# Side-chain swaps in a minibinder against glycine dehydrogenase

The target is glycine dehydrogenase (aminomethyl-transferring) from *Lentihominibacter faecis*, possibly a single domain of it.

Target sequence: MISFAFSLLTSFNNSLYAQKEIGKIKGVKAPVFQSANYSEFVVDFNNSGKTIKEINKALLKKGIFGGKDLSKDFPQFAQSALYCVTEIHTKEDIDKLVFALKEVF

Starting binder sequence: SNIYQRTRTMKDGSTATLFEFLPEDSPLWLIAEDENGNINIMRGGEKIENPEDYEFEVDGKTYTFDEFVAYVKSLAAQ

In silico complex, binder last:
Amino acid sequence: MISFAFSLLTSFNNSLYAQKEIGKIKGVKAPVFQSANYSEFVVDFNNSGKTIKEINKALLKKGIFGGKDLSKDFPQFAQSALYCVTEIHTKEDIDKLVFALKEVF
Amino acid sequence: SNIYQRTRTMKDGSTATLFEFLPEDSPLWLIAEDENGNINIMRGGEKIENPEDYEFEVDGKTYTFDEFVAYVKSLAAQ
Repeated sequence: MISFAFSLLTSFNNSLYAQKEIGKIKGVKAPVFQSANYSEFVVDFNNSGKTIKEINKALLKKGIFGGKDLSKDFPQFAQSALYCVTEIHTKEDIDKLVFALKEVF
Repeated sequence: SNIYQRTRTMKDGSTATLFEFLPEDSPLWLIAEDENGNINIMRGGEKIENPEDYEFEVDGKTYTFDEFVAYVKSLAAQ
């Protein structure tokens, strides 16, 4: 017998999960734009105390490529990054990212 | 329902207007306008280097640069 309750939990939208968990971090706004189920979202780090360059460098030391740094090519978004989370990511991948981000601050 | 507009005060004190636009079955569009009317556009993480030469396609319809910007602003004003 297949449980729809367990199926719903295992089918959890990876992007929405990442947005929720990243958004719990103090000084980090994720997503900036709340919209229905999409893989790409902007994360605003302007109140985090660190630049995207510093954040992505710290993540890279932990073996993680962070979101696309918008500050150089798109300075109006300031210290914001474009994240892409899809079904190819596991919950473990997302949890690793969230834990690593928390250690940066 | 698929567009978000906000403003940001830049380091020099000027104001930028920012749009995040997500049409159906599309990558996320990021649009920024400075106080001089200069527009930067990014689609799915790719900056549109020459918007005057770019064909903006939304929901099967093609827009020129000026038409696309006007369309985005009209949606945000609703």

All structures and binding outcomes described here are computed, not measured.

## The binder's sheet and the target's nonpolar patches

Here is the call for Y4E: predicted binding is sharply down. In the starting design, Y4 on the binder's first strand rests against target V32 and F33, whereas the mutant cannot be placed reliably on the target. A charged glutamate is probably a poor substitute for an aromatic ring on this nonpolar surface.

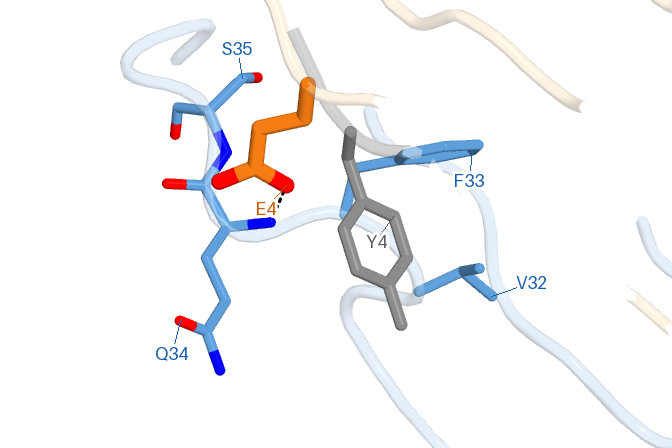
Y4E beside target V32, F33, Q34 and S35, with the old side chain gray, the new one orange and target residues blue. These views use one predicted model apiece and draw its polar contacts as dashes; the discussion ignores those that don't recur across predictions.

The M42Y/K47H mutant is thought to leave the binder far less able to bind the target. Binder M42, on strand 4, lies against target K68, L70 and F74, while loop residue K47 only grazes target D73. No dependable complex emerges. A rigid tyrosine may fit poorly where methionine can bend, but the two swaps cannot be separated.

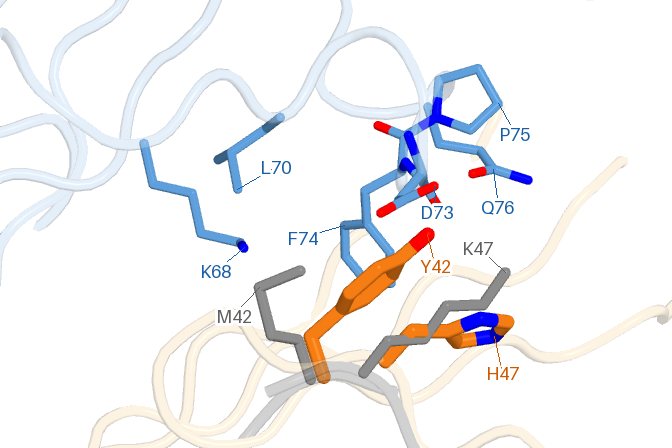
M42Y and K47H, overlaid on the earlier pose, near target K68, L70, D73 and F74.

Summary for L30F: a large predicted setback. Binder L30, on strand 3, nestles among target V42, L70, F74 and F77, and with phenylalanine there the binding mode becomes uncertain. Both side chains are hydrophobic, so the likely problem is the size and flat shape of the ring.

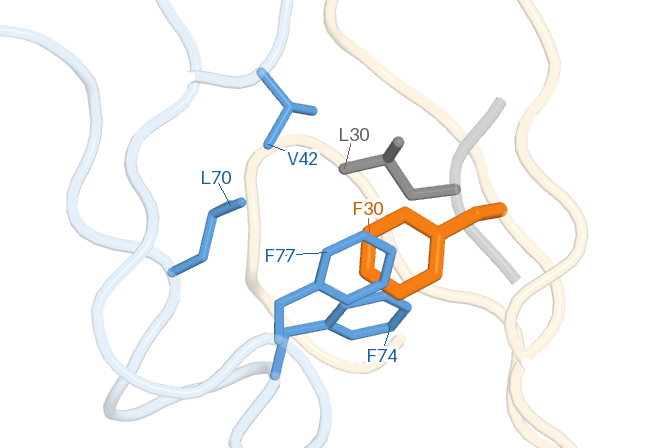
L30F, overlaid on the earlier pose, among target V42, L70, F74 and F77.

Once R8F and L30V are introduced, the binder is expected to bind much more weakly. Its R8, on strand 1, forms a salt bridge with target D44, hydrogen-bonds to the backbone of target Q76 and touches target A78. Phenylalanine can make neither polar interaction, and valine may underfill the space held by L30. Either could explain why the mutant finds no convincing placement.

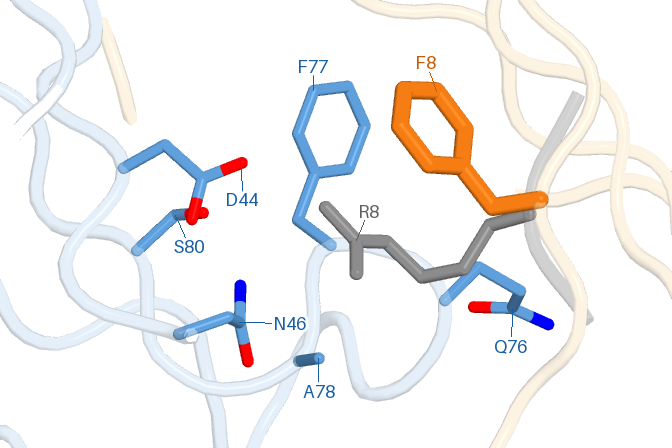
R8F, overlaid on the earlier pose, near target D44, N46, Q76, F77 and A78.

In silico, the E20Q mutant's affinity improves over the starting design. On binder strand 2, E20 lies against target V32, F33 and V42, and Q20 keeps only the F33 contact. Elsewhere, binder R6 gains a hydrogen bond to the target V32 backbone, and binder M42 and K47 reach target L82 and F74, respectively. Binder L30 loses target L70 and F74, and binder A32 also loses F74. The benefit plausibly comes from removing a charge from nonpolar surroundings. This mutant becomes the parent sequence, on which further swaps are made.

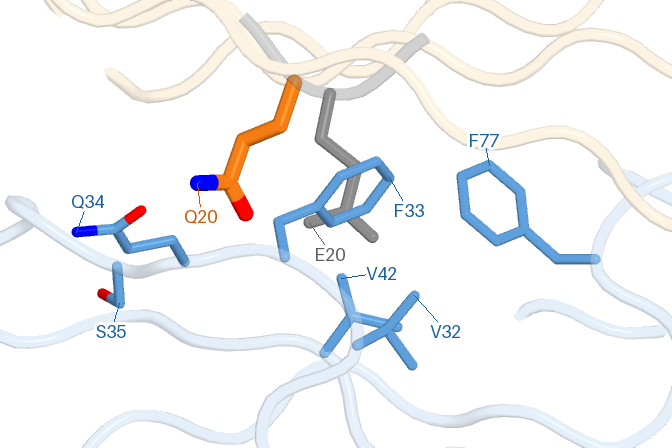
E20Q with target V32, F33, Q34, S35, V42 and F77.

## Loops and strand margins

Here is the call for N2I: computed binding is far below that of the parent sequence. N2, in the binder's N-terminal loop, touches target A36, and the isoleucine mutant has no well-defined position on the target. That modest contact does not explain so large a drop.

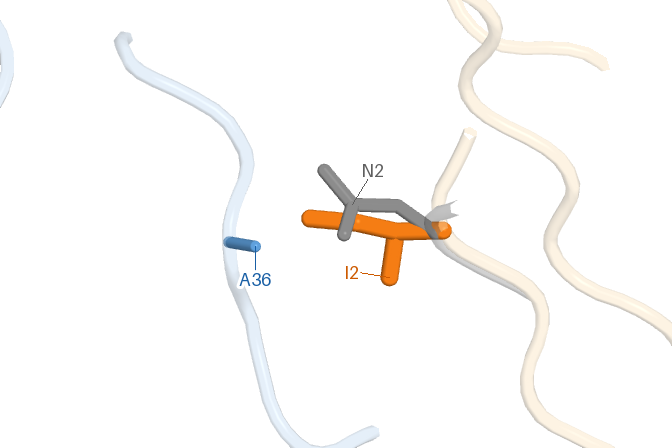
N2I, overlaid on the earlier pose, next to target A36.

The A16L mutant is predicted to be much less able to bind the target. Binder A16, on strand 2, sits against target Q76, and the leucine version yields no trustworthy complex. There may be room here for little more than a methyl group.

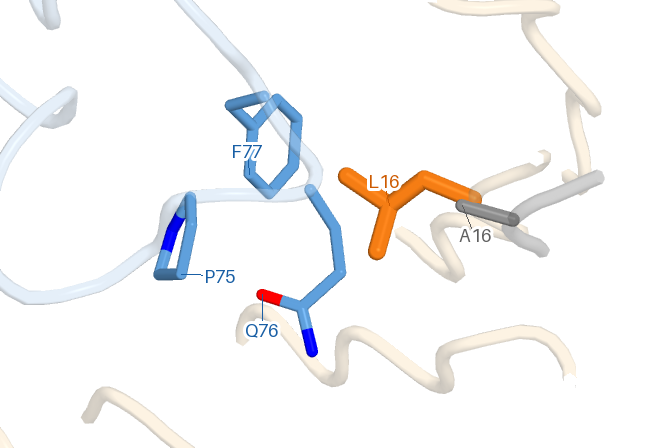
A16L, overlaid on the earlier pose, facing target P75, Q76 and F77.

Summary for E33P: a major setback in modelled binding. Binder E33 only brushes target Q76, yet the mutant cannot be positioned with any certainty. Proline lacks a backbone NH and restricts the chain, so it may distort strand 3, which carries the interface residues L30 and A32.

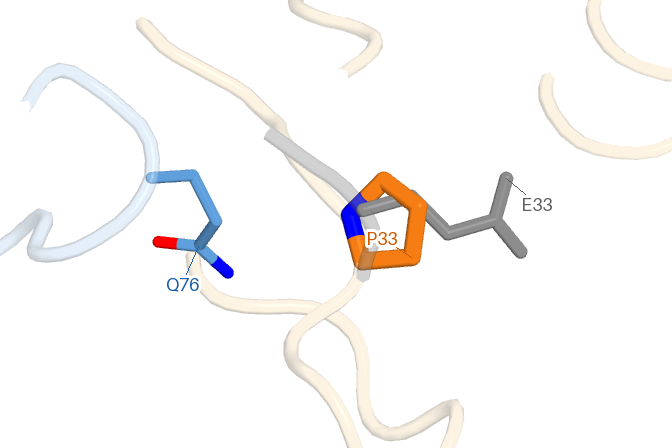
E33P, overlaid on the earlier pose, near target Q76.

Once G45D is introduced, the binder becomes a far weaker one by prediction. G45, in a binder loop, hydrogen-bonds through its backbone to target K68. Aspartate might seem a natural partner for that lysine, but no reliable complex forms. The loop may need glycine's unusual backbone angles, or have no space for a side chain.

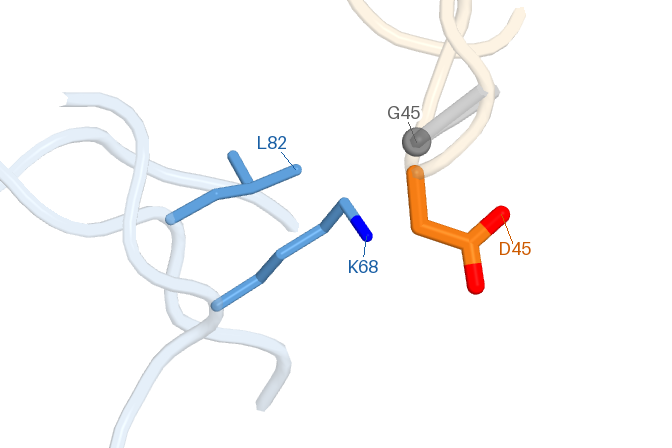
G45D beside target K68 and L82.

In silico, the N40S/G45F mutant's affinity falls steeply relative to the parent sequence. Binder N40, on strand 4, touches target F74 and hydrogen-bonds to target Q76, while G45 supplies the backbone bond to target K68. The mutant's placement is unresolved. Since replacing G45 alone is already costly, the bulky phenylalanine is the likelier cause.

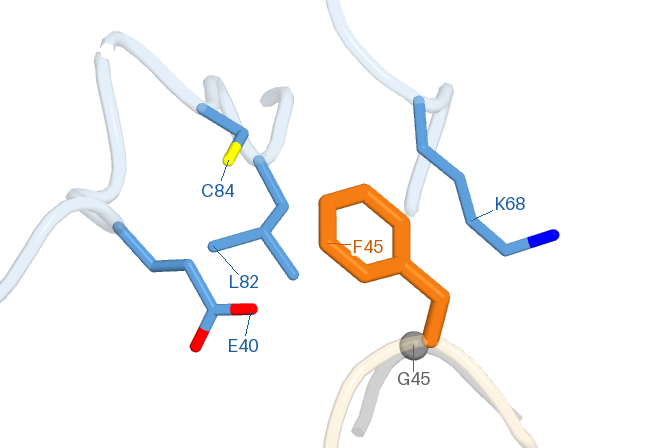
G45F with target E40, K68, L82 and C84.

Here is the call for M10S with L28P: predicted binding is down by a wide margin. Binder M10, on strand 1, leans on target Q76, and loop residue L28 on target E40. Serine offers much less surface and proline could reshape the loop. With no credible complex to inspect, neither can be singled out.

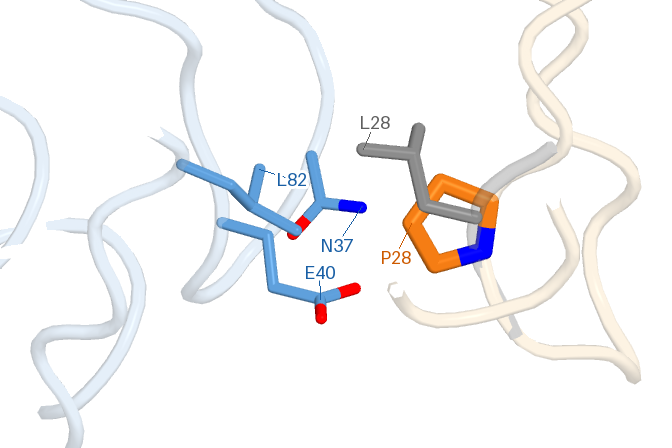
L28P, overlaid on the earlier pose, near target N37, E40 and L82.

The Q20E/F21Y mutant is thought to be far less able to bind the target. Binder Q20 touches target F33, while its strand neighbor F21 has no consistent partner on the target. The mutant settles into no clear binding mode. Restoring the charge undoes the earlier gain at position 20, and the added tyrosine hydroxyl may also disturb the binder's fold.

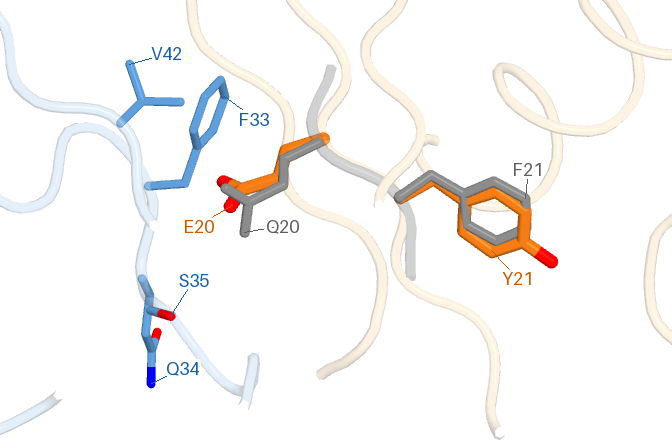
Q20E and F21Y, overlaid on the earlier pose, near target F33, Q34, S35 and V42.

## The rim of the interface

Summary for L22K: a predicted improvement. In the parent sequence, loop residue L22 makes only glancing contact with target A36, whereas K22 lies against target Y38. Lysine's long chain can rest on an aromatic ring while its charge stays solvated, which may suit this edge. Backbone-mediated hydrogen bonds also appear between binder R8 and target A78, binder Q20 and target Q34, and binder L28 and target E40, although binder M42 loses target L82. The parent sequence now includes K22.

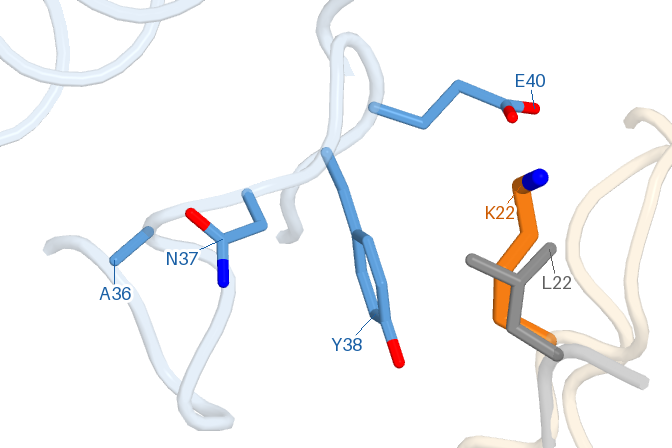
L22K alongside target A36, N37, Y38 and E40.

Once R6I and S74E are introduced, the binder is expected to bind more tightly. Binder R6, on strand 1, touches target F33 and hydrogen-bonds to the target V32 backbone, but brings its positive charge close to target K29. I6 keeps the F33 contact, giving up both the bond and the likely repulsion. Binder position 74, in the helix, stays clear of the target as serine or glutamate.

Meanwhile, binder R8 regains its salt bridge with target D44 in place of hydrogen bonds to target N46 and A78. Binder L30 recovers target L70, and binder N40 loses its bond to target Q76. R6I is the more obvious contributor, though it is not tested alone. Both swaps are carried forward.

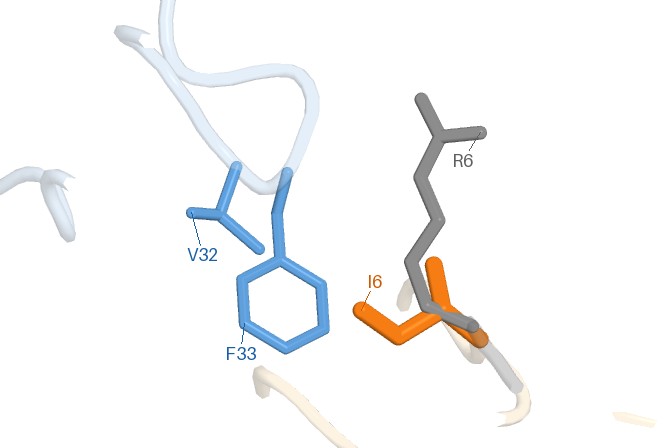
R6I against target V32 and F33.

In silico, the N40S/E46I mutant's affinity rises above that of the parent sequence. Binder S40 touches target F74 just as N40 does. Loop residue E46 skims target K68, and I46 makes no lasting contact with the target. These contacts do not account for the gain. Serine is evidently tolerated in this background, which supports suspecting G45F in the earlier pairing. Both swaps enter the parent sequence.

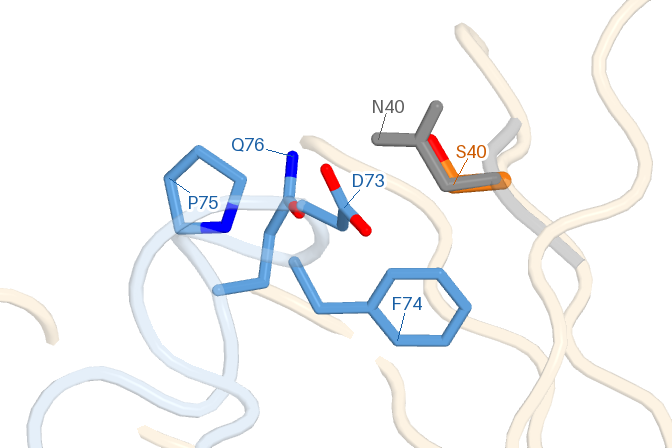
N40S near target D73, F74, P75 and Q76.

## Strands 1 and 2 and the adjoining loop

Here is the call for Q20V with L28N: modelled binding is steeply down. By now binder Q20 touches target F33 and hydrogen-bonds to target S35 and the Q34 backbone. Binder L28 covers target Y38 and E40, with a backbone bond to the latter. Valine cannot make glutamine's side-chain bonds, and asparagine gives up leucine's nonpolar surface. Either loss could leave the complex as poorly defined as it is.

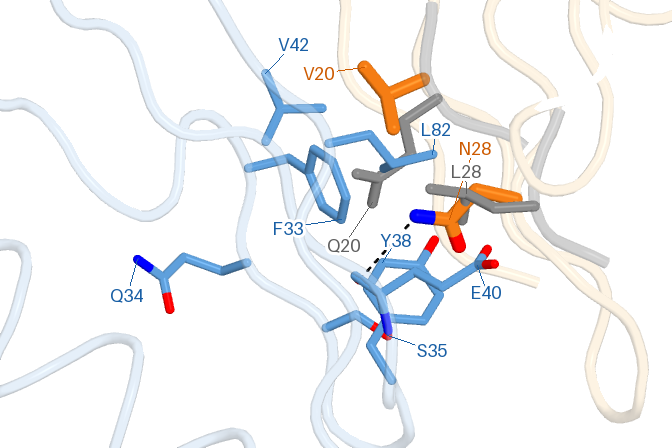
Q20V and L28N with target F33, Q34, S35, Y38, E40 and V42.

The L18I/K22Y mutant is predicted to leave the binder much less able to bind the target. On binder strand 2, I18 touches the same target residues as L18: F33, Q76 and F77. Y22 keeps target Y38 and adds contact with target E40, including a hydrogen bond to its backbone, while binder R8 newly engages target F77. However, binder Q20 loses its bond to target Q34, binder L28 loses target Y38, and binder L30 loses target L70. Isoleucine's branching or tyrosine's bulk may unseat these neighbors, though the contacts only partly explain a drop this size.

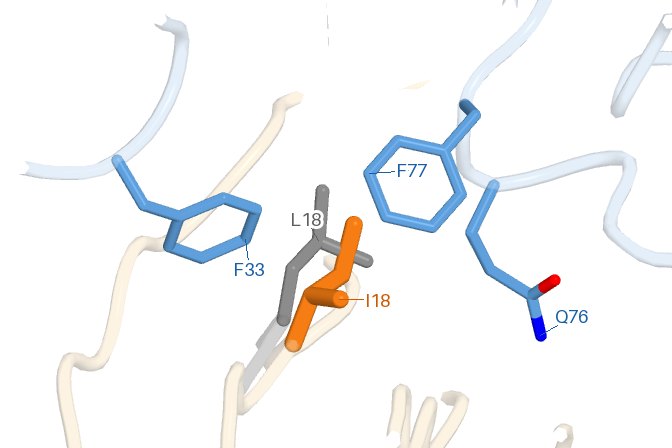
L18I among target F33, Q76 and F77.

Summary for L18M with K47R: a setback in computed binding. Binder M18 retains target Q76 and F77 but no longer reaches F33, and binder R47 sits against target D73 as the lysine does. Binder R8 gains a hydrogen bond to the target F77 backbone and binder A32 picks up target F74, while binder S1 loses its backbone bond to target Y38. Leucine's shape may bridge the two phenylalanines better, but a cost from K47R is not excluded.

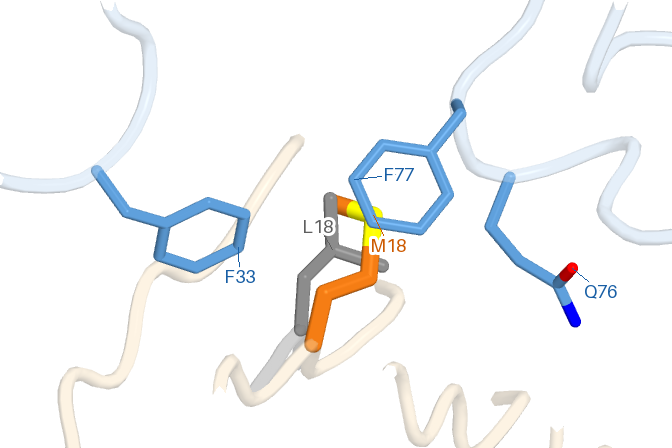
L18M among target F33, Q76 and F77.

Once R8Q is introduced, the binder is predicted to bind more weakly. Binder R8 forms a salt bridge with target D44, whereas the shorter, neutral Q8 merely grazes target Q76. The backbone bond from binder S1 to target Y38 also disappears. This single swap suggests that the charge pair matters, consistent with the earlier mutant containing R8F.

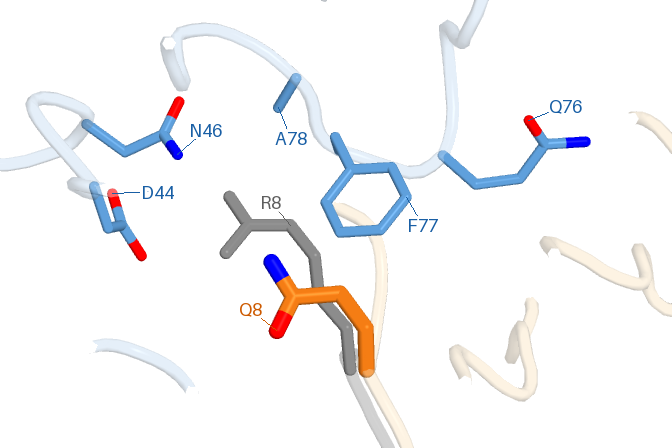
R8Q near target D44, N46, Q76, F77 and A78.

## What the target asks of a binder

The best design overall carries R6I, E20Q, L22K, N40S, E46I and S74E. It is predicted to bind far better than the starting design, through a confidently modelled interface.

Final binder sequence: SNIYQITRTMKDGSTATLFQFKPEDSPLWLIAEDENGNISIMRGGIKIENPEDYEFEVDGKTYTFDEFVAYVKELAAQ

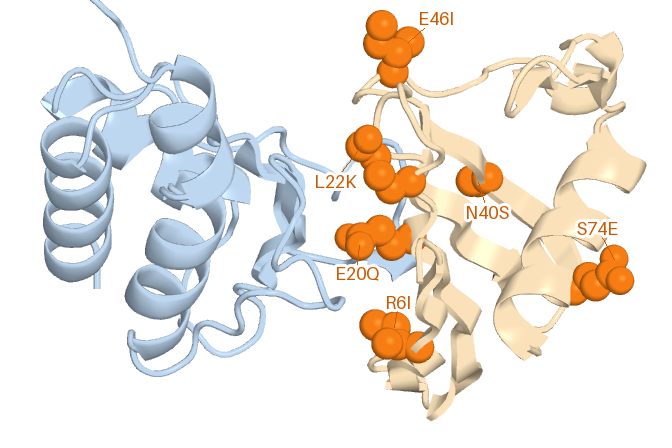
The whole final complex, with the target pale blue, the binder pale orange and side chains that differ from the start as orange spheres.

The predictions favor a sheet of closely fitted nonpolar side chains over the target's hydrophobic patches. Binder Y4, I6 and L18 cover target F33, with L18 also reaching target F77. Binder L30 sits among target V42, L70, F74 and F77, and binder M42 lies over L70 and F74. Leucine is preferred at 18 and 30, and alanine at 16, opposite target Q76.

Around this core, the models favor arginine at binder position 8 for target D44, and neutral glutamine at 20 for target Q34 and S35. They also favor lysine at 22 and leucine at 28 against target Y38, and glycine at 45 for the backbone bond to target K68.

The changes to avoid, on these predictions, are negative charge beside target V32 and F33, extra bulk at binder positions 16 and 30, proline in strand 3, isoleucine at 2, and replacement of R8 or G45. Positive charge near target K29 is probably unhelpful too. That inference, like the preferences at binder positions 18, 28 and 42, rests on paired swaps and is less certain.